Q: What is the target, and where does the binder sit?

A: It is a DUF4296 domain-containing protein from Winogradskyella, possibly a single domain of it. The site is mostly helical, with hydrophobic side chains interspersed with charged ones.

Q: The target sequence is: MRHLFFLILAILSLLSCEPKLKPDKPDNLIAEDKMTDVLYDMFIVSSAKGISRTKFEKIGLNPEQYILKKHNIDSLQFAQSNDYYAHDVEVYKAMIETIKSRLSAEKEKYKAIEKEEQEEKKRQKDSLRKLRQANKTKEKLIDPPSRVKEIGKD

The starting design, a 64-residue minibinder with three helices, is: SDFEDFFKDFFKGENGEKAIKLLEELFEELKEDFEKEGGDEESKERLERLILRKFKELFEDFLN

The predicted pose of the binder on its target:
């Protein structure tokens, strides 16, 4: 009696453990690295629509078609791949963390380029100023002001 | 190309930092909801699914 009761409880405990269901893998699944590249481009475009709509509309391109053509994918393929990856919490989370890391790296890259451009412009301005000062000093030493009087004033 | 110039210009100035801040705000908002729900393991898994669902919707809305 008591042993049968524990056996039934053990069986019921095993029935409570269900695996999480995932969508079937699409035949044309976008590879993880390529999917991350696609999502990165999509995130930038989505963010830009909120930040600089006027500049984005001036381009006059369909950004959806641009991204699909760039990566040689279609919209159904993307939707099926995204649904598949989004049901794998660890994989999708890793993709989003990679996007964040890439954003930070690209921002730092262009920040460094712009800083170097500003420093080069400053060096060019400083060189021109020093050259002008040197010529002004040299002109005073070699060619002093004229002593010839204007006719109407003497 | 036009889009290559767009991506370059996007990272000039503050736009790249704004994009990173949007990502961080999404995580912070959902972290606050997680703390309100008491923080047990089942609530943590549910919150992670909700975060990823918001990103899934963001990317699906891009195509629509």
């Amino acid at each position: 009696m008591r042993h049968l009761f524990f056996l039934i409880l053990a069986i019921l405990s095993l029935l409570s453990c269900e695996p999480k269901l995932k969508p079937d893998k699409p035949d044309n699944l976008i590879a993880e690295d390529k999917m991350t590249d696609v999502l990165y481009d999509m995130f930038i475009v989505s963010s830009a629509k909120g930040i600089s709509r006027t500049k984005f509309e001036k381009i006059g391109l369909n950004p959806e078609q641009y991204i699909l053509k760039k990566h040689n994918i279609d919209s159904l393929q993307f939707a099926q791949s995204n649904d598949y990856y989004a049901h794998d919490v660890e994989v999708y989370k890793a993709m989003i963390e990679t996007i964040k890391s890439r954003l930070s790296a690209e921002k730092e890259k262009y920040k460094a380029i712009e800083k170097e451009e500003q420093e080069e412009k400053k060096r060019q301005k400083d060189s021109l100023r020093k050259l002008r000062q040197a010529n002004k000093t040299k002109e005073k030493l070699i060619d002093p002001p004229s002593r010839v009087k204007e006719i109407g004033k003497d | 190309s036009d889009f290559e110039d767009f991506f370059k210009d996007f990272f000039k100035g503050e736009n790249g930092e704004k994009a990173i801040k949007l990502l961080e705000e999404l995580f912070e908002e959902l972290k606050e909801d997680f703390e309100k729900e008491g923080g047990d393991e089942e609530s943590k898994e549910r919150l992670e699914r909700l975060i990823l669902r918001k990103f899934k919707e963001l990317f699906e809305d891009f195509l629509n």

How should I read the outcomes?

A: Structures and outcomes alike are computed predictions, with no experiment behind them. Each variant mutates the best design so far and is compared with it.

Q: What does F11Y do in the binder's first helix?

A: It is predicted to be tolerated, but is not carried forward. F11 lies against target I44, L103, E106, K107 and Y110. Tyrosine keeps target E106 and Y110 and hydrogen-bonds to target Y40, which may offset the lost packing.

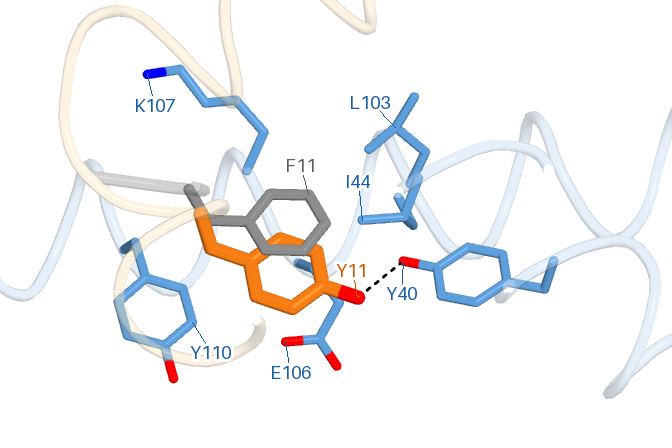
F11Y, with the old side chain gray, the new one orange and target residues, including Y40, E106 and Y110, blue. Here and below, any dashes link polar atoms that lie close in one sampled model; the description keeps to bonds found in a majority of the models.

Q: And F10L, next door?

A: That is expected to hurt. F10 covers target I44, S47 and A48, whereas the leucine variant cannot be placed reliably. This patch may need the ring's broad surface.

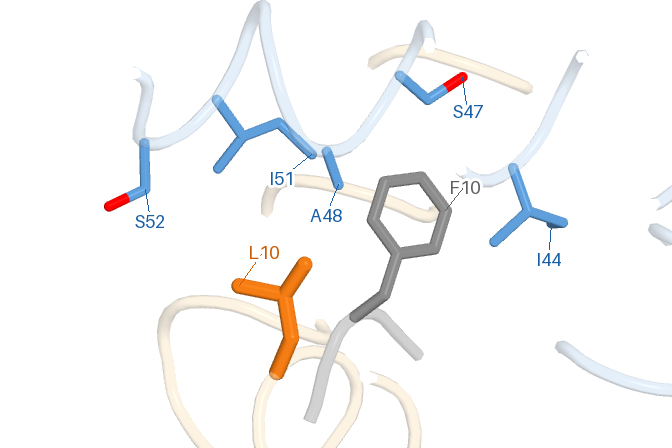
F10L near target I44, S47 and A48.

Q: How does K12Q fare?

A: No real change is expected, so K12 stays. The first-helix lysine only grazes target E114. Glutamine rests against target Y110 and E114 and hydrogen-bonds to the Y110 backbone, yet these added contacts bring no evident benefit.

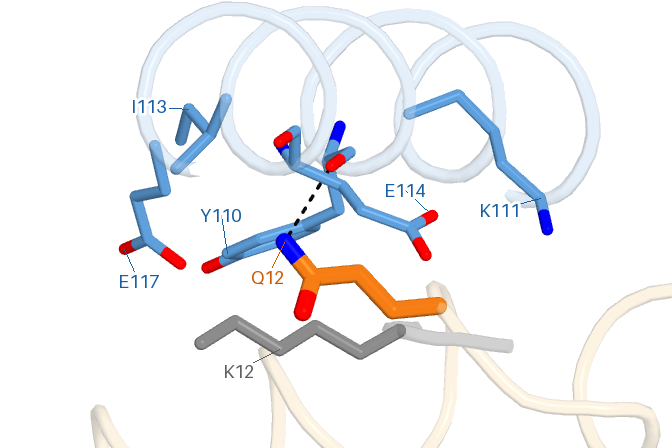
K12Q beside target Y110 and E114.

Q: What about E17T together with F59A?

A: The pair is predicted to be damaging. E17, in the second helix, touches target K107, and F59, in the third, sits among target L39, M42, F43 and F78. The variant has no dependable placement. Removing the ring from that hydrophobic cluster is a plausible cause, but the two effects cannot be separated.

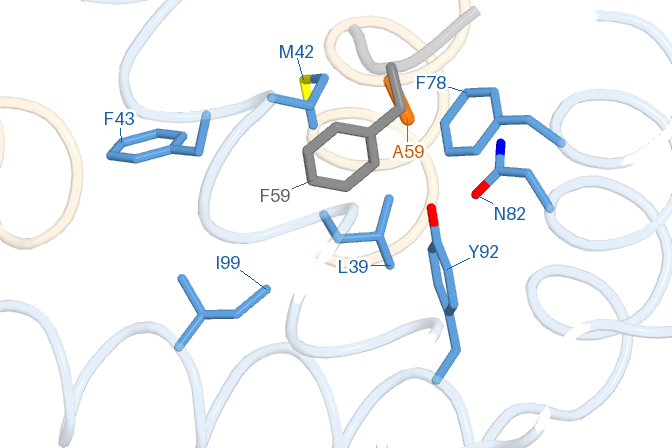
F59A among target L39, M42, F43 and F78.

Q: What happens with F3L, early in the first helix?

A: It is predicted to be tolerated, without displacing the starting design. F3 meets target L61, P63 and Y66, while leucine keeps only Y66. Binder R49 gains a contact with target V89. The ring at position 3 seems dispensable.

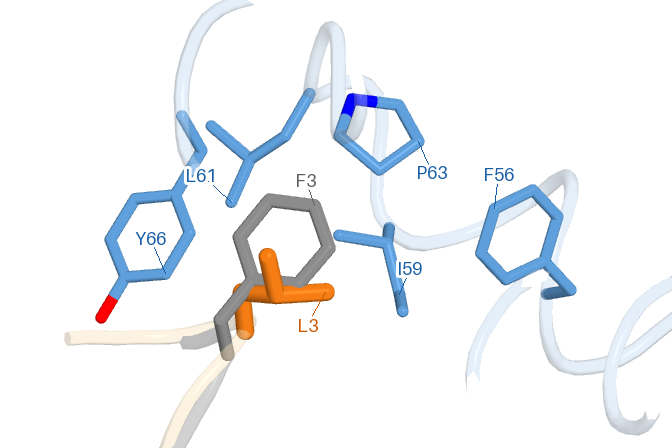
F3L near target L61, P63 and Y66.

Q: And E17Y with E48W?

A: Together they are expected to hurt. Binder E17 contacts target K107, and E48, in the third helix, forms a salt bridge with target K93. With aromatics in both places, the binding arrangement is uncertain. Lost charge pairing or added bulk at either position could be responsible.

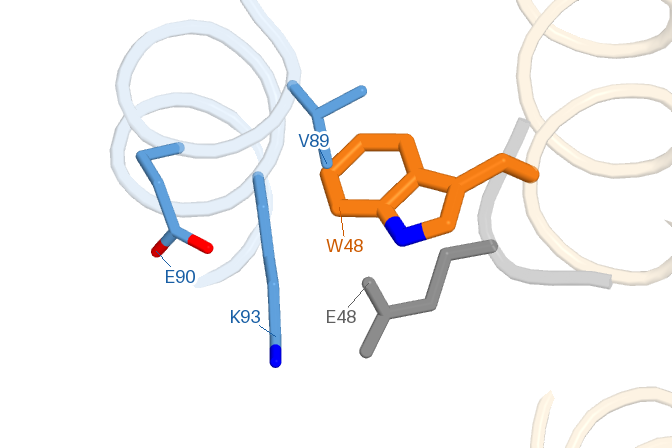
E48W, overlaid on the earlier design's pose, near target V89, E90 and K93.

Q: What does I20V do in the second helix?

A: The prediction is neutral, and I20 remains. Isoleucine reaches target L103, S104 and K107, and the shorter valine only L103. New contacts nearby, including binder A19 with target L103 and binder L22 with target F43, may compensate.

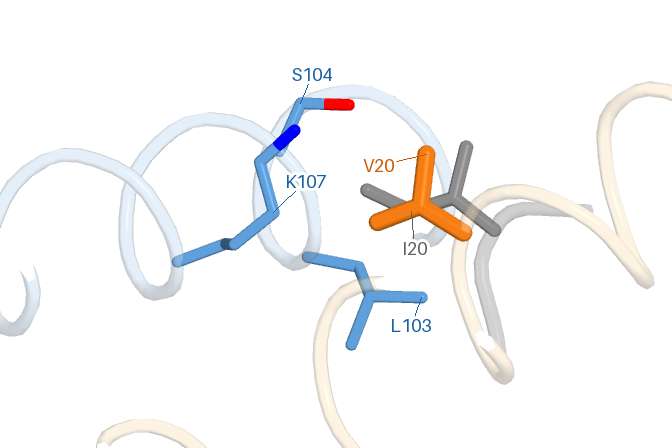
I20V beside target L103, S104 and K107.

Q: How about F3M?

A: It is predicted to be strongly advantageous and gives the best design so far. Methionine touches target L61, P63 and Y66, just as phenylalanine does. Meanwhile binder E4 gains target Y66, and binder F6 gains target I44 and V45. A flexible side chain with more reach than leucine may hold the patch while letting the first helix settle.

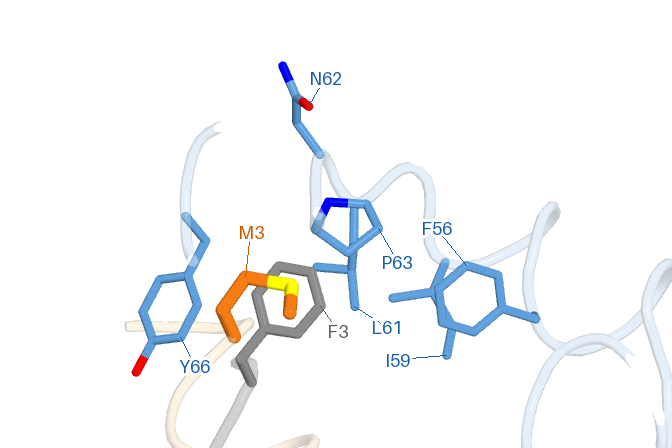
F3M against target L61, P63 and Y66.

Q: With M3 in place, what does F6Y do?

A: This mutation is expected to hurt. F6, in the first helix, contacts target I44, V45, A48 and F56. Tyrosine retains only F56, and the binder shifts. Its hydroxyl probably suits these nonpolar surroundings poorly.

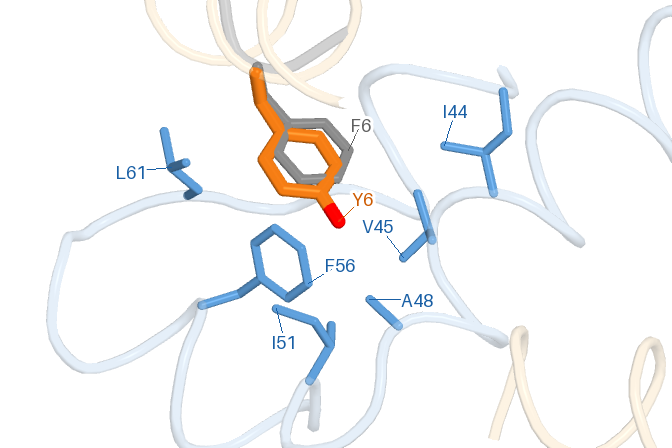
F6Y among target I44, V45, A48 and F56.

Q: And K18I, in the second helix?

A: It is predicted to be tolerated, though it is not adopted. Both side chains lean on target I51, suggesting that this contact relies on lysine's carbon chain more than its charge.

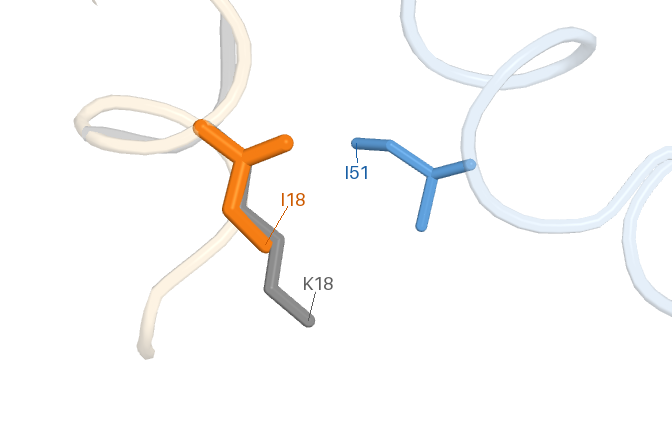
K18I next to target I51.

Q: What comes of combining E4L and K56F?

A: The combination is predicted to be severely damaging. Binder E4 touches target Y66, while K56, in the third helix, lies along target D83, A86 and Y92 and forms a salt bridge with D83. Phenylalanine cannot make that bridge, but the variant yields no trustworthy arrangement, and neither mutation can be blamed alone.

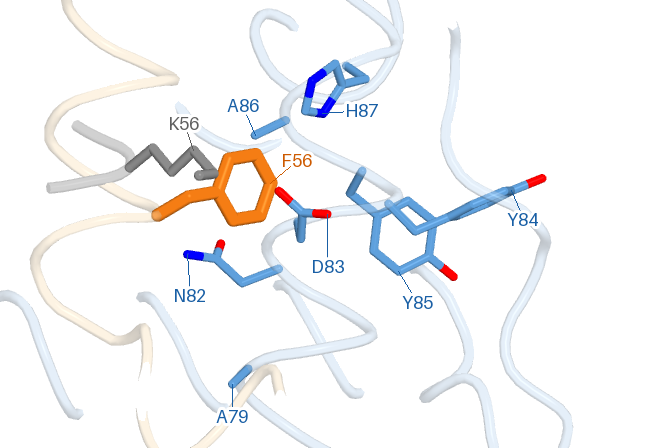
K56F, superimposed on the earlier design's pose, near target N82, D83 and A86.

Q: And L52I with L63F?

A: These are expected to help, and both are carried forward. In the third helix, position 52 keeps target V89 and Y92 and trades target K93 for A86. In the binder's terminal loop, L63 touches target S75 and F78, and phenylalanine adds target M42, E64 and L68. The ring may fill that space better, although the credit belongs to the pair.

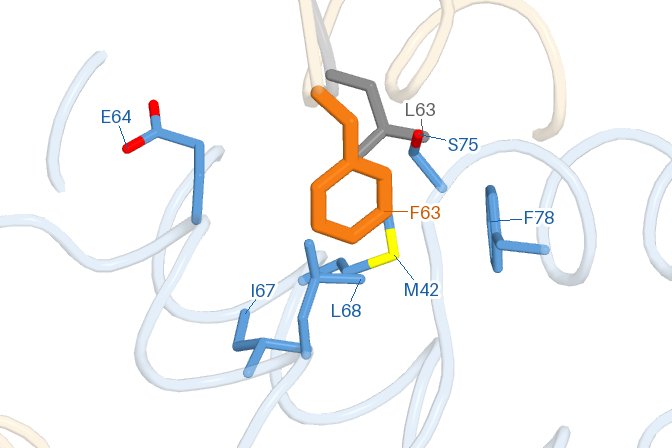
L63F among target M42, E64, L68, S75 and F78.

Q: What if M3F now restores the starting residue?

A: It is expected to hurt greatly, so M3 stays. Either residue contacts target L61, P63 and Y66, but binder E4, F6 and F7 lose target Y66, I44 and V45, respectively. This supports the idea that methionine acts through the fit of its neighbors.

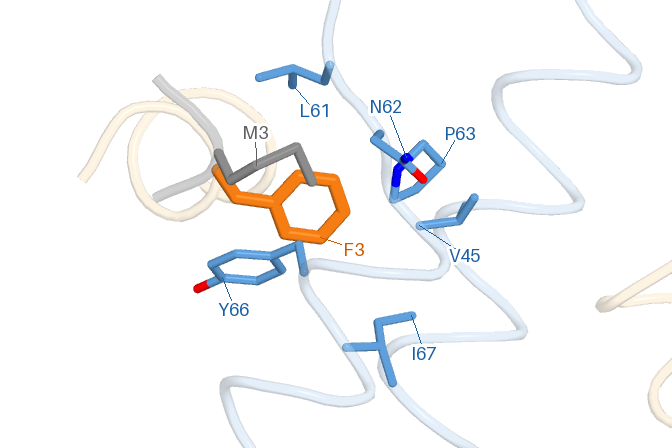
M3F beside target L61, P63 and Y66.

Q: How does F10L fare in this background?

A: Here it is predicted to be very damaging. F10 contacts target I44, A48 and I51, and leucine misses I51. Binder F6 also loses target I44 and A48, so the ring at position 10 may help seat the surrounding helix.

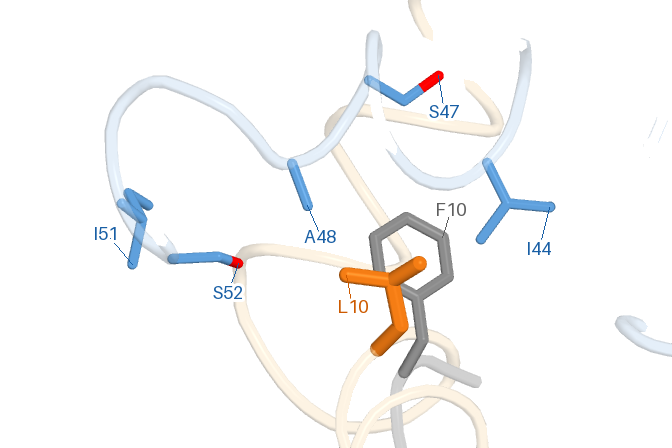
F10L near target I44, A48 and I51.

Q: What about I51F in the binder's third helix?

A: It is predicted to be advantageous and joins the best design so far. Isoleucine scarcely reaches target I96, whereas phenylalanine rests against it. Binder A19 and L22 also gain target F43, and binder F27 gains target K100. The larger side chain may close a gap and improve the second helix's fit.

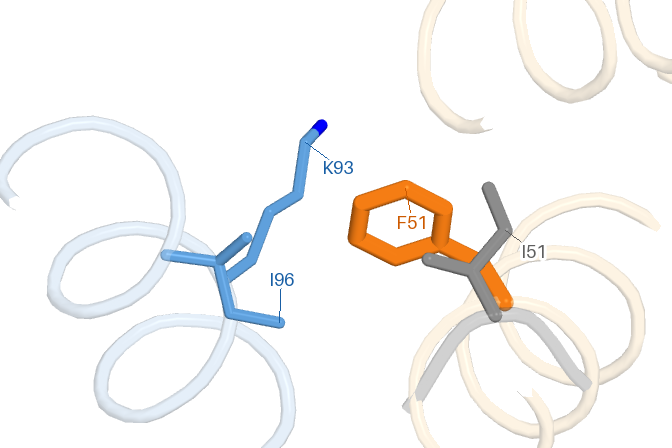
Binder I51F beside target K93 and I96.

Q: What do A19N and F62A do together?

A: They are expected to hurt badly. In the second helix, A19 contacts target F43, while asparagine merely brushes target I51. In the terminal loop, F62 meets target M42, V45, E64 and I67. Alanine loses the last two, though it gains target S46 and a backbone hydrogen bond to target K49. Poorer hydrophobic packing at either position could explain the result.

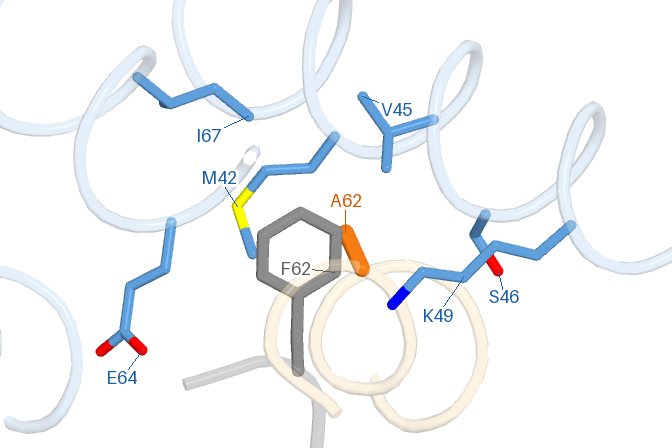
F62A among target M42, V45, K49, E64 and I67.

Q: And F62Y alone?

A: Tyrosine there is predicted to be damaging. It keeps target V45 and E64 and adds target K49, but gives up target M42 and I67. The hydroxyl may steer the ring away from those nonpolar partners.

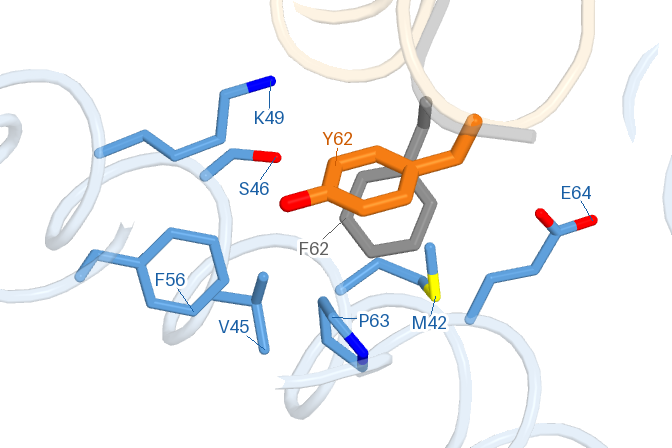
F62Y near target M42, V45, K49 and E64.

Q: What is the effect of F59W?

A: It is expected to hurt substantially. Like phenylalanine, tryptophan contacts target L39, M42 and F43. It exchanges target S46 for F78 and hydrogen-bonds to target Y92. However, binder L58 loses its backbone hydrogen bond to target S46, and binder A19 loses target F43. The bigger ring may disturb more than its new bond repays.

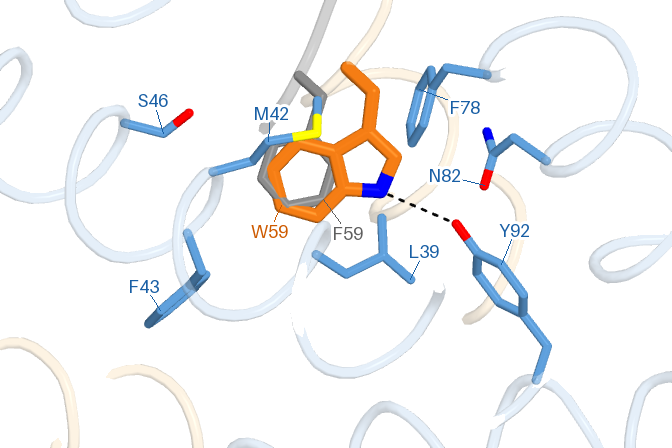
F59W among target L39, M42, F43, F78 and Y92.

Q: How about K12V with E48Y?

A: The pair is predicted to be damaging. K12 now rests on target Y110, while valine only skims target E114. Tyrosine at 48 touches target V89 and K93, removing glutamate's like-charge approach to target E90 but also its salt bridge with K93. New salt bridges elsewhere apparently do not compensate, and either mutation could be responsible.

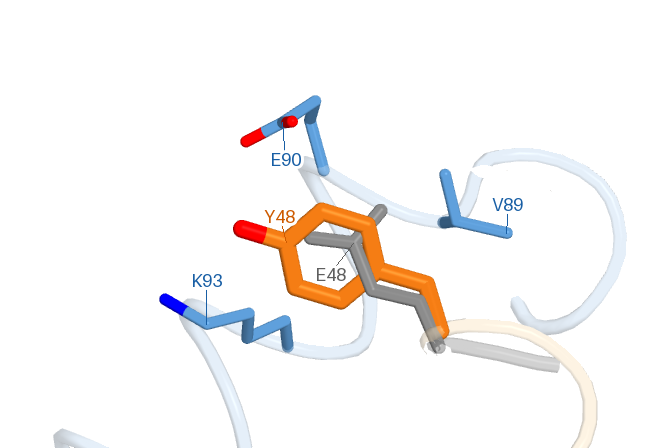
E48Y beside target V89, E90 and K93.

Q: Which design ranks highest overall?

A: The one carrying F3M, I51F, L52I and L63F. It is predicted to be far better than the start, with a confidently modelled interface.

Its sequence is: SDMEDFFKDFFKGENGEKAIKLLEELFEELKEDFEKEGGDEESKERLERLFIRKFKELFEDFFN

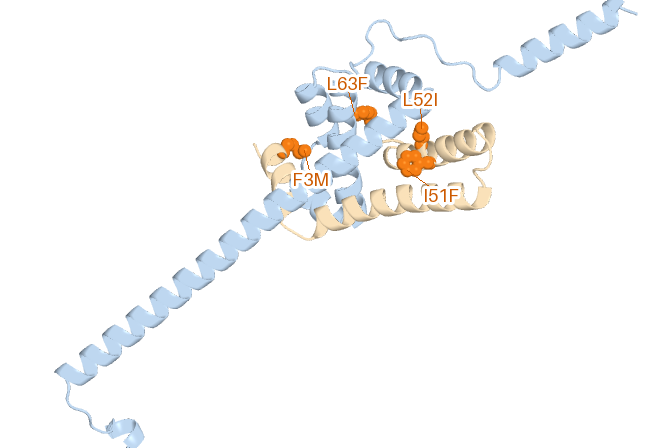
The final complex, with the target pale blue, the binder pale orange and side chains that differ from the start as orange spheres.

Q: What does this target want from a binder?

A: The predictions favor a broad hydrophobic face with closely fitted side chains. In the first helix, that means methionine at 3 against target L61, P63 and Y66, and phenylalanines at 6 and 10 over target I44 and A48. In the third, they favor F51 against target I96 and F59 among target L39, M42 and F43. In the terminal loop, they favor F62 and F63 around target M42, with F63 supported only in combination with binder I52.

Binder positions 11, 12, 18 and 20 each accept a substitution with little predicted change. Binder E48, which pairs with target K93, and binder K56 seem worth keeping, though that evidence comes from double mutations. The predictions argue against adding a hydroxyl at 6 or 62, shrinking the ring at 10 to leucine, or enlarging the one at 59 to tryptophan.